# Computational notebook: nanobody candidates against a YjgF-like protein

The target is a YjgF-like protein from Dothideomycetidae, and the binder is a nanobody. Residues are numbered sequentially along each chain as shown.

Target sequence: MLGGWDSEGNLDSDDWQGQIDNAFDNVDRVLQAAGLRGWEDVYLIRSYQLDIANHFEYFVEKLKNRIPGHRPIWTALGVPKLAFPPMLVEIEVEAYRSKQ

Starting binder sequence: EVQLVESGGGLVQAGGSLRLSCAASGSSARSLSMRWYRQAPGKQRELVASIDSYGSIYYVDSVKGRFTISRDNAENTLYLQMNSLKPEDTAVYYCWDRRWSGKGAKYWGQGTQVTVSS

Predicted structure:
Amino acid sequence: MLGGWDSEGNLDSDDWQGQIDNAFDNVDRVLQAAGLRGWEDVYLIRSYQLDIANHFEYFVEKLKNRIPGHRPIWTALGVPKLAFPPMLVEIEVEAYRSKQ
Amino acid sequence: EVQLVESGGGLVQAGGSLRLSCAASGSSARSLSMRWYRQAPGKQRELVASIDSYGSIYYVDSVKGRFTISRDNAENTLYLQMNSLKPEDTAVYYCWDRRWSGKGAKYWGQGTQVTVSS
């Protein structure tokens, strides 16, 4: 599971868009460190958001642009709290490289 | 160090149009996200529109269908085309840019005033 922390582990509880941006980048970074391409290799997504009704559209738009070539199985949940109080989003992915 | 310079603000009658520009200079590092914010007197600064490095675009509901954000990667310039302007759009508009770095460096422009008269 990956939250919206920056490279120093900081969370900006006032910047919901920034936490989503960071979480997307953190997924790419972890997958690339594991020898995958990144979001392109994701086939399953579980996402957890505070205040999901107000922030879901932005999440969808980013996902469409990060994975334009296929549609992973996606479950998105609104939750009242995450593990750390400043945290607004967490993303869990499963990925597989089917070629090469 | 990134420097952001906004232009294109001014006084316009309701129903009119303006095109804001924001030129970024001082770094060749890739931009992660660029945004327009606005702040009306006595109000909190609010996000208006954003575009990321993958072309993902967001607009606040109050401007959807009237404003268009775009970016010219060759010139490293962010645009906001504002059509069908309303007095409620009166604000200082700020450019915001986030560059890829270990700290997620964020930069603000100085702002450009947009005034919409009735």
């Amino acid at each position: 599971m990956l939250g919206g922390w920056d490279s120093e582990g900081n969370l900006d509880s006032d910047d919901w868009q920034g936490q989503i941006d960071n979480a997307f980048d953190n997924v790419d970074r972890v997958l690339q460190a594991a020898g995958l391409r990144g979001w392109e290799d994701v086939y399953l997504i579980r996402s957890y958001q505070l205040d999901i009704a107000n922030h879901f559209e932005y999440f969808v738009e980013k996902l469409k642009n990060r994975i334009p070539g296929h549609r992973p199985i996606w479950t998105a949940l609104g939750v009242p709290k995450l593990a750390f109080p400043p945290m607004l989003v967490e993303i869990e992915v499963e990925a597989y490289r089917s070629k090469q | 160090e990134v420097q952001l310079v906004e232009s294109g603000g001014g006084l316009v009658q309701a129903g009119g149009s303006l095109r804001l520009s924001c030129a970024a200079s001082g770094s060749s590092a890739r931009s992660l996200s660029m945004r327009w914010y606005r702040q009306a007197p006595g109000k909190q600064r609010e996000l208006v529109a954003s575009i990321d490095s993958y072309g993902s675009i967001y607009y606040v509901d109050s401007v959807k269908g009237r404003f268009t954000i775009s970016r010219d990667n060759a010139e490293n310039t962010l645009y906001l085309q504002m059509n069908s302007l309303k007095p409620e759009d009166t604000a200082v508009y700020y450019c915001w840019d986030r560059r890829w770095s270990g700290k997620g460096a964020k930069y603000w422009g100085q702002g450009t005033q947009v005034t919409v008269s009735s």

Every structure, contact and binding outcome described here was computed by a structure prediction model; none was measured in a laboratory.

## Candidate 1: serine 56 to glycine

The substitution is serine 56 to glycine, in the second binding loop (CDR2) of the nanobody. This candidate ranks worse than the parent sequence, which at this point is the starting design. Glycine removes the small hydroxyl-bearing side chain of serine. Neither version is placed on the target clearly enough for contacts to be read, so the contacts cannot explain the result. The parent sequence keeps Ser56.

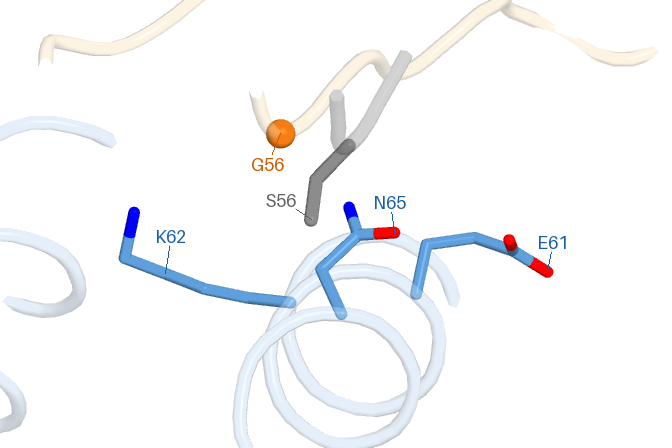
Close-up of serine 56 to glycine, with the old side chain in gray, the new one in orange, and target residues Glu61, Lys62 and Asn65 in blue. In every panel, a dashed line is a polar contact in that particular model; only those that persist from model to model count as bonds in the text.

## Candidate 2: serine 56 to arginine, tyrosine 58 to methionine

Two CDR2 substitutions are made together: serine 56 to arginine and tyrosine 58 to methionine. The pair comes out behind in the prediction. The first swaps a small polar side chain for a long, positively charged one; the second swaps an aromatic ring for a flexible, sulfur-containing chain. With no dependable pose before or after, the contacts give no reason, and the two effects cannot be separated. Neither substitution is kept.

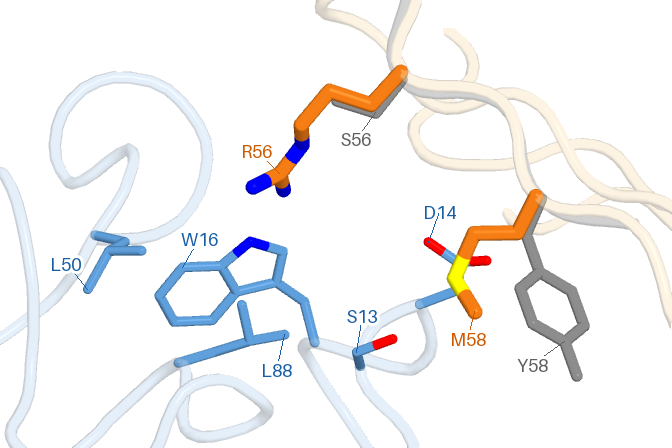
Close-up of serine 56 to arginine and tyrosine 58 to methionine, the old binder laid onto the new pose, near target residues Trp16, Leu50 and Leu88.

## Candidate 3: serine 56 to tyrosine

Here the substitution is serine 56 to tyrosine, again in CDR2. It is predicted to impair binding relative to the parent sequence. Tyrosine keeps a hydroxyl group but adds a large aromatic ring. The model still finds no placement it can trust for either version, so why the larger side chain does worse remains open. Ser56 stays.

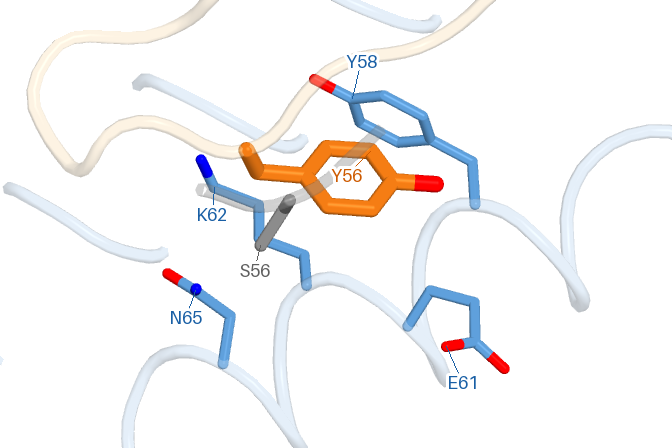
Close-up of serine 56 to tyrosine, with target residues Tyr58, Glu61, Lys62 and Asn65.

## Candidate 4: tryptophan 100 to glycine, glycine 104 to asparagine

Two substitutions fall in the third binding loop (CDR3): tryptophan 100 to glycine and glycine 104 to asparagine. The candidate ranks far better than the parent sequence. A bulky aromatic side chain goes at one position, and a small polar one arrives at the other.

The complex can now be read, yet neither Gly100 nor Asn104 holds a steady contact with the target. The gain may therefore be indirect, perhaps through the changed bulk of the loop, but the contacts do not show this. Nor can the credit be divided between the two. Both substitutions are carried forward, and the parent sequence now has Gly100 and Asn104.

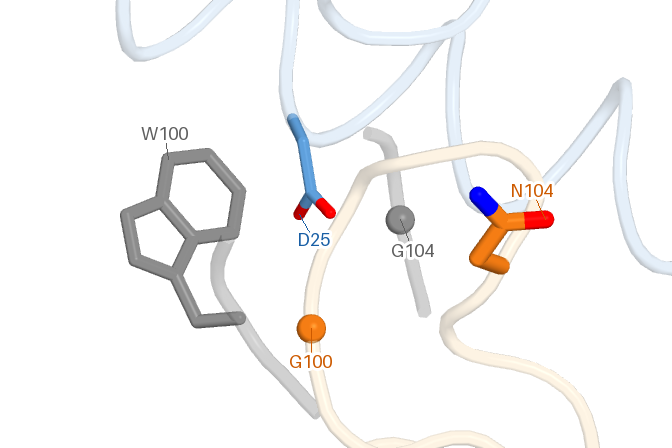
Close-up of tryptophan 100 to glycine and glycine 104 to asparagine, with target residue Asp25.

## Candidate 5: tyrosine 58 to phenylalanine

The substitution is tyrosine 58 to phenylalanine, in CDR2. It comes out ahead in the prediction, by a plain margin. The binder's Tyr58 sits against Trp16 and Tyr58 of the target; Phe58 rests against the target's Glu57 and Tyr58.

Phenylalanine keeps the aromatic ring and drops the hydroxyl, which probably suits a spot where the side chain mostly packs. Other contacts shift as well. The backbone of the binder's Tyr54 gains a hydrogen bond to Asn65, and Ser56 gains one to the backbone of Glu61, while the salt bridge from the binder's Arg35 to Asp21 is lost. Phe58 joins Gly100 and Asn104 in the parent sequence.

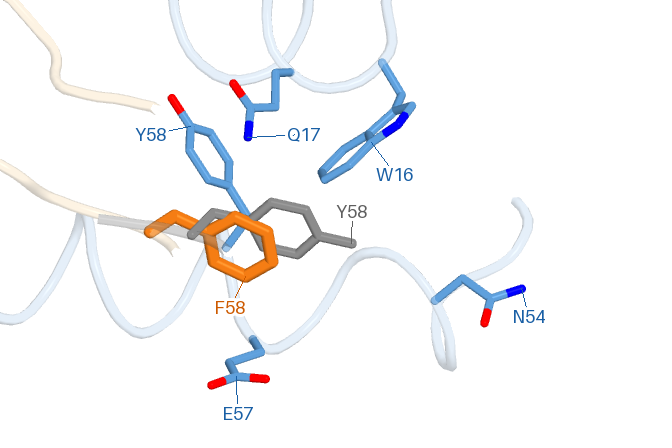
Close-up of tyrosine 58 to phenylalanine, with target residues Trp16, Gln17, Glu57 and Tyr58.

## Candidate 6: arginine 98 to leucine

In CDR3, arginine 98 becomes leucine. The candidate is expected to be a much weaker binder than the parent sequence. Arg98 makes a hydrogen bond to the target's Asn22. Leucine is uncharged and greasy, and its side chain cannot form that bond, which is a likely part of the loss. The model no longer settles on a reliable complex. Arg98 remains.

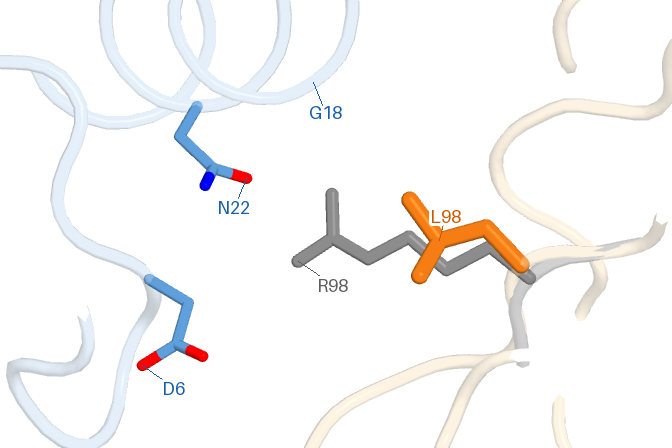
Close-up of arginine 98 to leucine, the variant laid onto the earlier design's pose, with target residues Asp6, Gly18 and Asn22.

## Candidate 7: aspartate 52 to glutamine, serine 101 to arginine

The two substitutions are aspartate 52 to glutamine in CDR2 and serine 101 to arginine in CDR3. Together they are computed to be strongly unfavorable. In the parent sequence, Asp52 forms a salt bridge with the target's Lys62, although it also lies near the like-charged Asp21. Ser101 hydrogen-bonds to Ser7 and packs against Glu8.

Glutamine is neutral and cannot keep the salt bridge, which may contribute. The candidate has no trustworthy pose, however, and the pair does not show which change matters more. Both original residues stay.

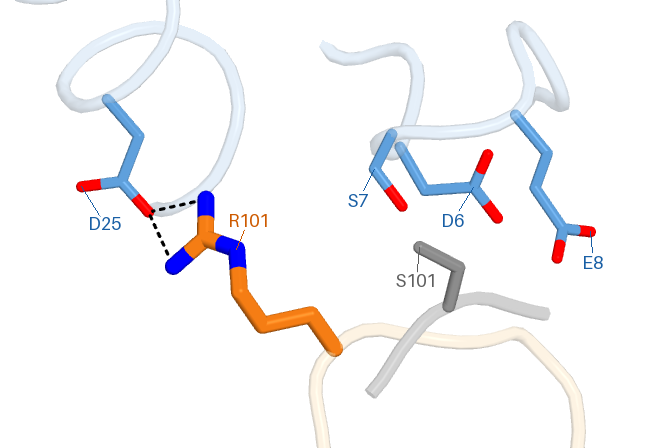
Close-up of serine 101 to arginine, with target residues Asp6, Ser7, Glu8 and Asp25.

## Candidate 8: phenylalanine 58 to lysine

Phenylalanine 58, in CDR2, is replaced by lysine. The candidate ranks far worse than the parent sequence. Phe58 packs against Glu57 and Tyr58 of the target. Lysine brings a positive charge that could in principle suit Glu57, but it gives up the aromatic ring, and the predicted placement is lost. The likely lesson is that charge does not make up for the ring here. Phe58 is retained.

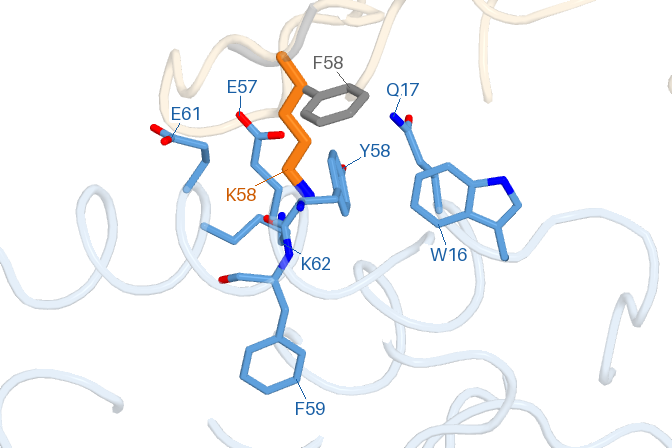
Close-up of phenylalanine 58 to lysine, the variant laid onto the earlier design's pose, with target residues Trp16, Glu57, Tyr58 and Glu61.

## Candidate 9: serine 56 to glutamine, phenylalanine 58 to leucine

Two CDR2 substitutions are combined: serine 56 to glutamine and phenylalanine 58 to leucine. This candidate falls far behind in the prediction. Ser56 hydrogen-bonds to the backbone of the target's Glu61 and packs against Lys62 and Asn65, while Phe58 lies against Glu57 and Tyr58.

Glutamine is polar but longer than serine, and leucine is greasy but not aromatic. Losing the ring may well hurt, though the pair cannot assign the blame, and no clear pose is left to inspect. The parent sequence is unchanged.

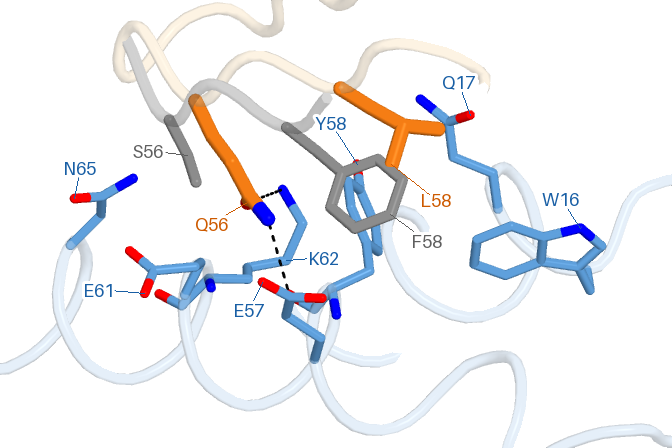
Close-up of serine 56 to glutamine and phenylalanine 58 to leucine, with target residues Glu57, Tyr58, Glu61, Lys62 and Asn65.

## Candidate 10: serine 33 to threonine, tyrosine 54 to methionine

Serine 33 to threonine, in the first binding loop (CDR1), is paired with tyrosine 54 to methionine in CDR2. The result is predicted to impair binding severely. Ser33 has only a marginal contact with the target's Asp21. Tyr54 does more: its backbone hydrogen-bonds to Asn65 and its side chain packs against Arg66.

Methionine lacks the aromatic ring that lies against Arg66, a plausible but unisolated cause. The complex can no longer be placed with confidence, and neither substitution is adopted.

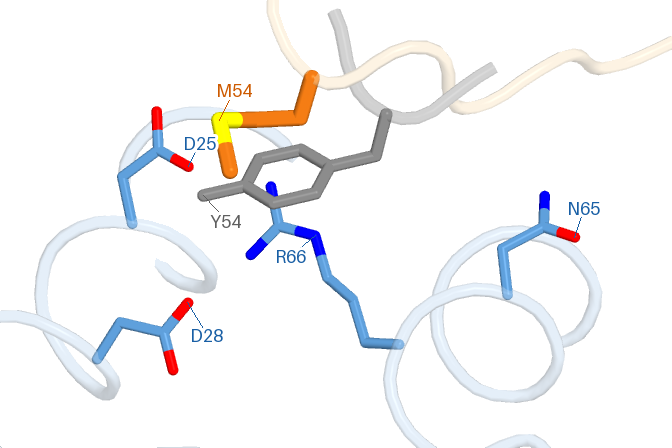
Close-up of tyrosine 54 to methionine, with target residues Asp25, Asp28, Asn65 and Arg66.

## Candidate 11: arginine 35 to lysine, glycine 55 to serine

The substitutions are arginine 35 to lysine in CDR1 and glycine 55 to serine in CDR2. The candidate is expected to be a far weaker binder. Arg35 forms a salt bridge with the target's Asp15 and a hydrogen bond to Gln17; Gly55 only grazes Asn65.

Lysine keeps the positive charge but has fewer hydrogen-bonding groups than arginine, so it may not serve both partners. Since glycine 55 changes too, that remains a guess, and the prediction offers no firm pose to test it. Arg35 and Gly55 stay.

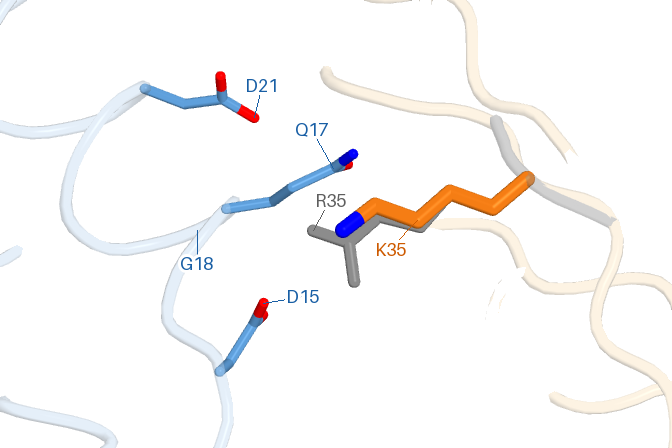
Close-up of arginine 35 to lysine, the variant laid onto the earlier design's pose, with target residues Asp15, Gln17 and Asp21.

## Candidate 12: serine 50 to histidine, serine 56 to aspartate

Two CDR2 serines change: serine 50 to histidine and serine 56 to aspartate. The pair ranks worse than the parent sequence, though the complex remains readable. Ser50 had a hydrogen bond to the target's Gln17; His50 instead bonds to and packs on Tyr58. Asp56 gains salt bridges with Lys62 and Arg66, but the serine's hydrogen bond to the backbone of Glu61 is gone.

Elsewhere, the binder's Arg35 loses its hydrogen bond to Gln17, and the Tyr54 backbone loses its bond to Asn65. The new salt bridges evidently do not offset the whole change, and the contacts do not say which substitution costs more. Both serines are kept.

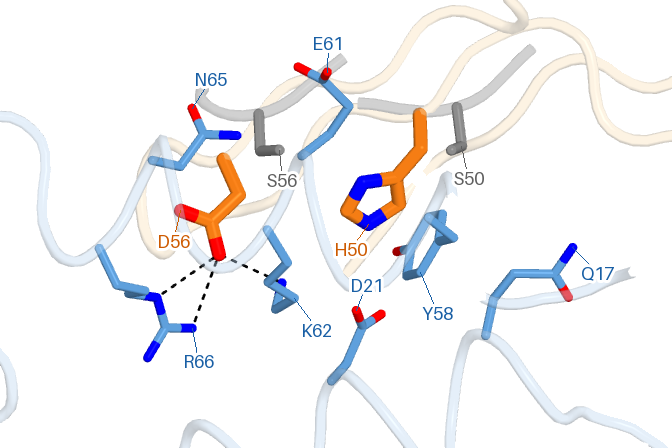
Close-up of serine 50 to histidine and serine 56 to aspartate, with target residues Gln17, Tyr58, Glu61, Lys62 and Arg66.

## Candidate 13: phenylalanine 58 to methionine

Phenylalanine 58, in CDR2, becomes methionine. On its own, this substitution is computed to be highly unfavorable. Met58 still packs, now against Trp16 and Tyr58 of the target rather than Glu57 and Tyr58. Meanwhile, Arg35 loses its hydrogen bond to Gln17, the Tyr54 backbone loses its bond to Asn65, and Ser56 exchanges its bond to the Glu61 backbone for one to Asn65.

Greasy contact alone seems insufficient here; an aromatic ring is probably what the position needs. Phe58 stays in the parent sequence.

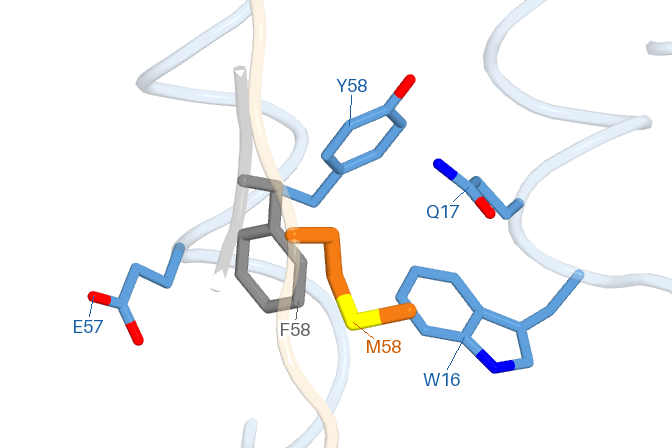
Close-up of phenylalanine 58 to methionine, with target residues Trp16, Gln17, Glu57 and Tyr58.

## Candidate 14: phenylalanine 58 to leucine, glycine 102 to phenylalanine

Phenylalanine 58 to leucine in CDR2 is combined with glycine 102 to phenylalanine in CDR3. The candidate ranks far below the parent sequence. Leu58 moves its packing to the target's Trp16 and Tyr58. At the other site, the backbone of Gly102 had bonded to Asp6; Phe102 packs on Ser7 instead.

The hydrogen bonds from Arg35 to Gln17 and from the Tyr54 backbone to Asn65 also disappear. Loss of the ring at position 58 is a reasonable suspect, but the change at 102 may share the cost. Neither is carried forward.

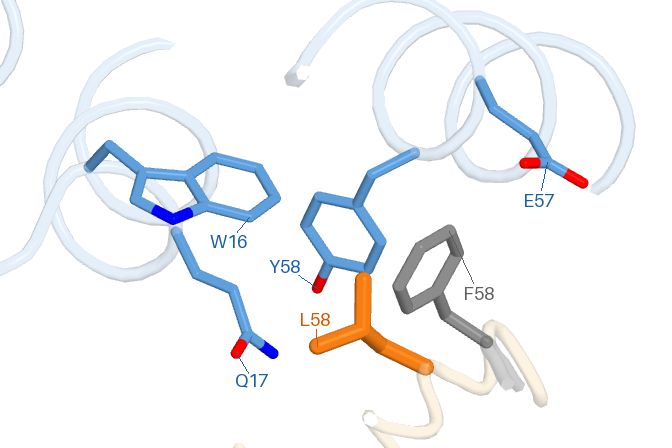
Close-up of phenylalanine 58 to leucine, with target residues Trp16, Gln17, Glu57 and Tyr58.

## Candidate 15: aspartate 52 to tryptophan

Aspartate 52, in CDR2, is replaced by tryptophan. It is predicted to impair binding by a wide margin. Asp52 has a salt bridge with the target's Lys62, at the price of sitting near the negative Asp21. Tryptophan relieves that like-charge proximity but is uncharged, so it also forfeits the salt bridge, probably the more important effect. No dependable complex is predicted, and Asp52 is retained.

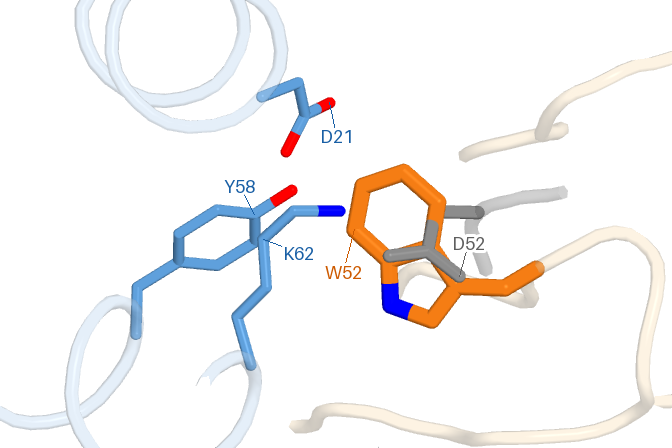
Close-up of aspartate 52 to tryptophan, with target residues Asp21, Tyr58 and Lys62.

## Candidate 16: tyrosine 54 to lysine, serine 56 to arginine

Tyrosine 54 to lysine and serine 56 to arginine are made together in CDR2. The pair comes out far behind the parent sequence. Lys54 has no lasting contact, so the packing on the target's Arg66 and the backbone bond to Asn65 both vanish. Arg56 gains a salt bridge with Asp25 but lies near the positive Lys62 and Arg66.

That crowding of like charges is a likely penalty, though the two substitutions are not separated. The binder's Lys64 also loses its salt bridge with Glu57. Tyr54 and Ser56 remain.

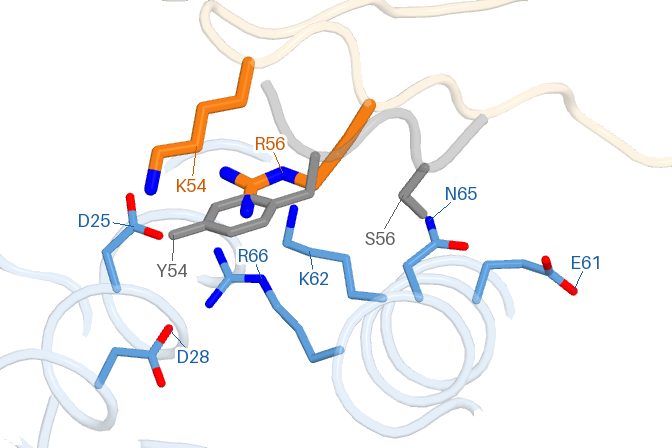
Close-up of tyrosine 54 to lysine and serine 56 to arginine, with target residues Asp25, Lys62, Asn65 and Arg66.

## The best design

The best design overall is candidate 5, which carries tryptophan 100 to glycine, glycine 104 to asparagine and tyrosine 58 to phenylalanine. It ranks far better than the starting sequence, and its predicted interface is moderately confident.

Final binder sequence: EVQLVESGGGLVQAGGSLRLSCAASGSSARSLSMRWYRQAPGKQRELVASIDSYGSIFYVDSVKGRFTISRDNAENTLYLQMNSLKPEDTAVYYCWDRRGSGKNAKYWGQGTQVTVSS

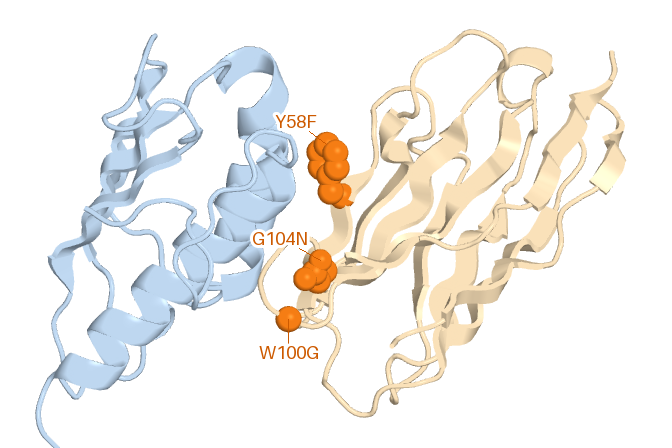
The whole final complex, with the target in pale blue, the binder in pale orange, and the side chains that differ from the start as orange spheres.

## What this target wants from a binder

The predictions favor an aromatic side chain at binder position 58, beside the target's Glu57 and Tyr58. Phenylalanine does better than tyrosine, while lysine and methionine each fail alone. Leucine appears only in losing pairs, which agrees without proving the point.

The target's surface is rich in acidic residues, and positive binder side chains meet several of them. Arg35 pairs with Asp15, Lys64 with Glu57, and Lys106 with Asp12 and Asp15. The lysines were never varied, so their importance is untested. Arg98 instead bonds to Asn22, and its replacement by leucine is strongly disfavored. Keeping arginine at 35 is also favored, though its only test came with a second substitution.

Around the target's Lys62 and Arg66 the preference changes. A negative side chain at position 52 is favored, since tryptophan alone does badly there and glutamine does so in a pair. At 56, small, polar serine outranks every alternative tried, though only glycine and tyrosine were tested alone, before a clear pose existed. An aromatic residue at 54 looks useful, with the evidence again resting on pairs.

In CDR3, the predictions favor glycine at 100 together with asparagine at 104, for reasons the contacts leave unexplained. Ser101 and Gly102 are best left alone for now, as their replacements were tested only in losing pairs. The changes to avoid are those that remove the ring at 58, the negative charge at 52 or the arginine at 98.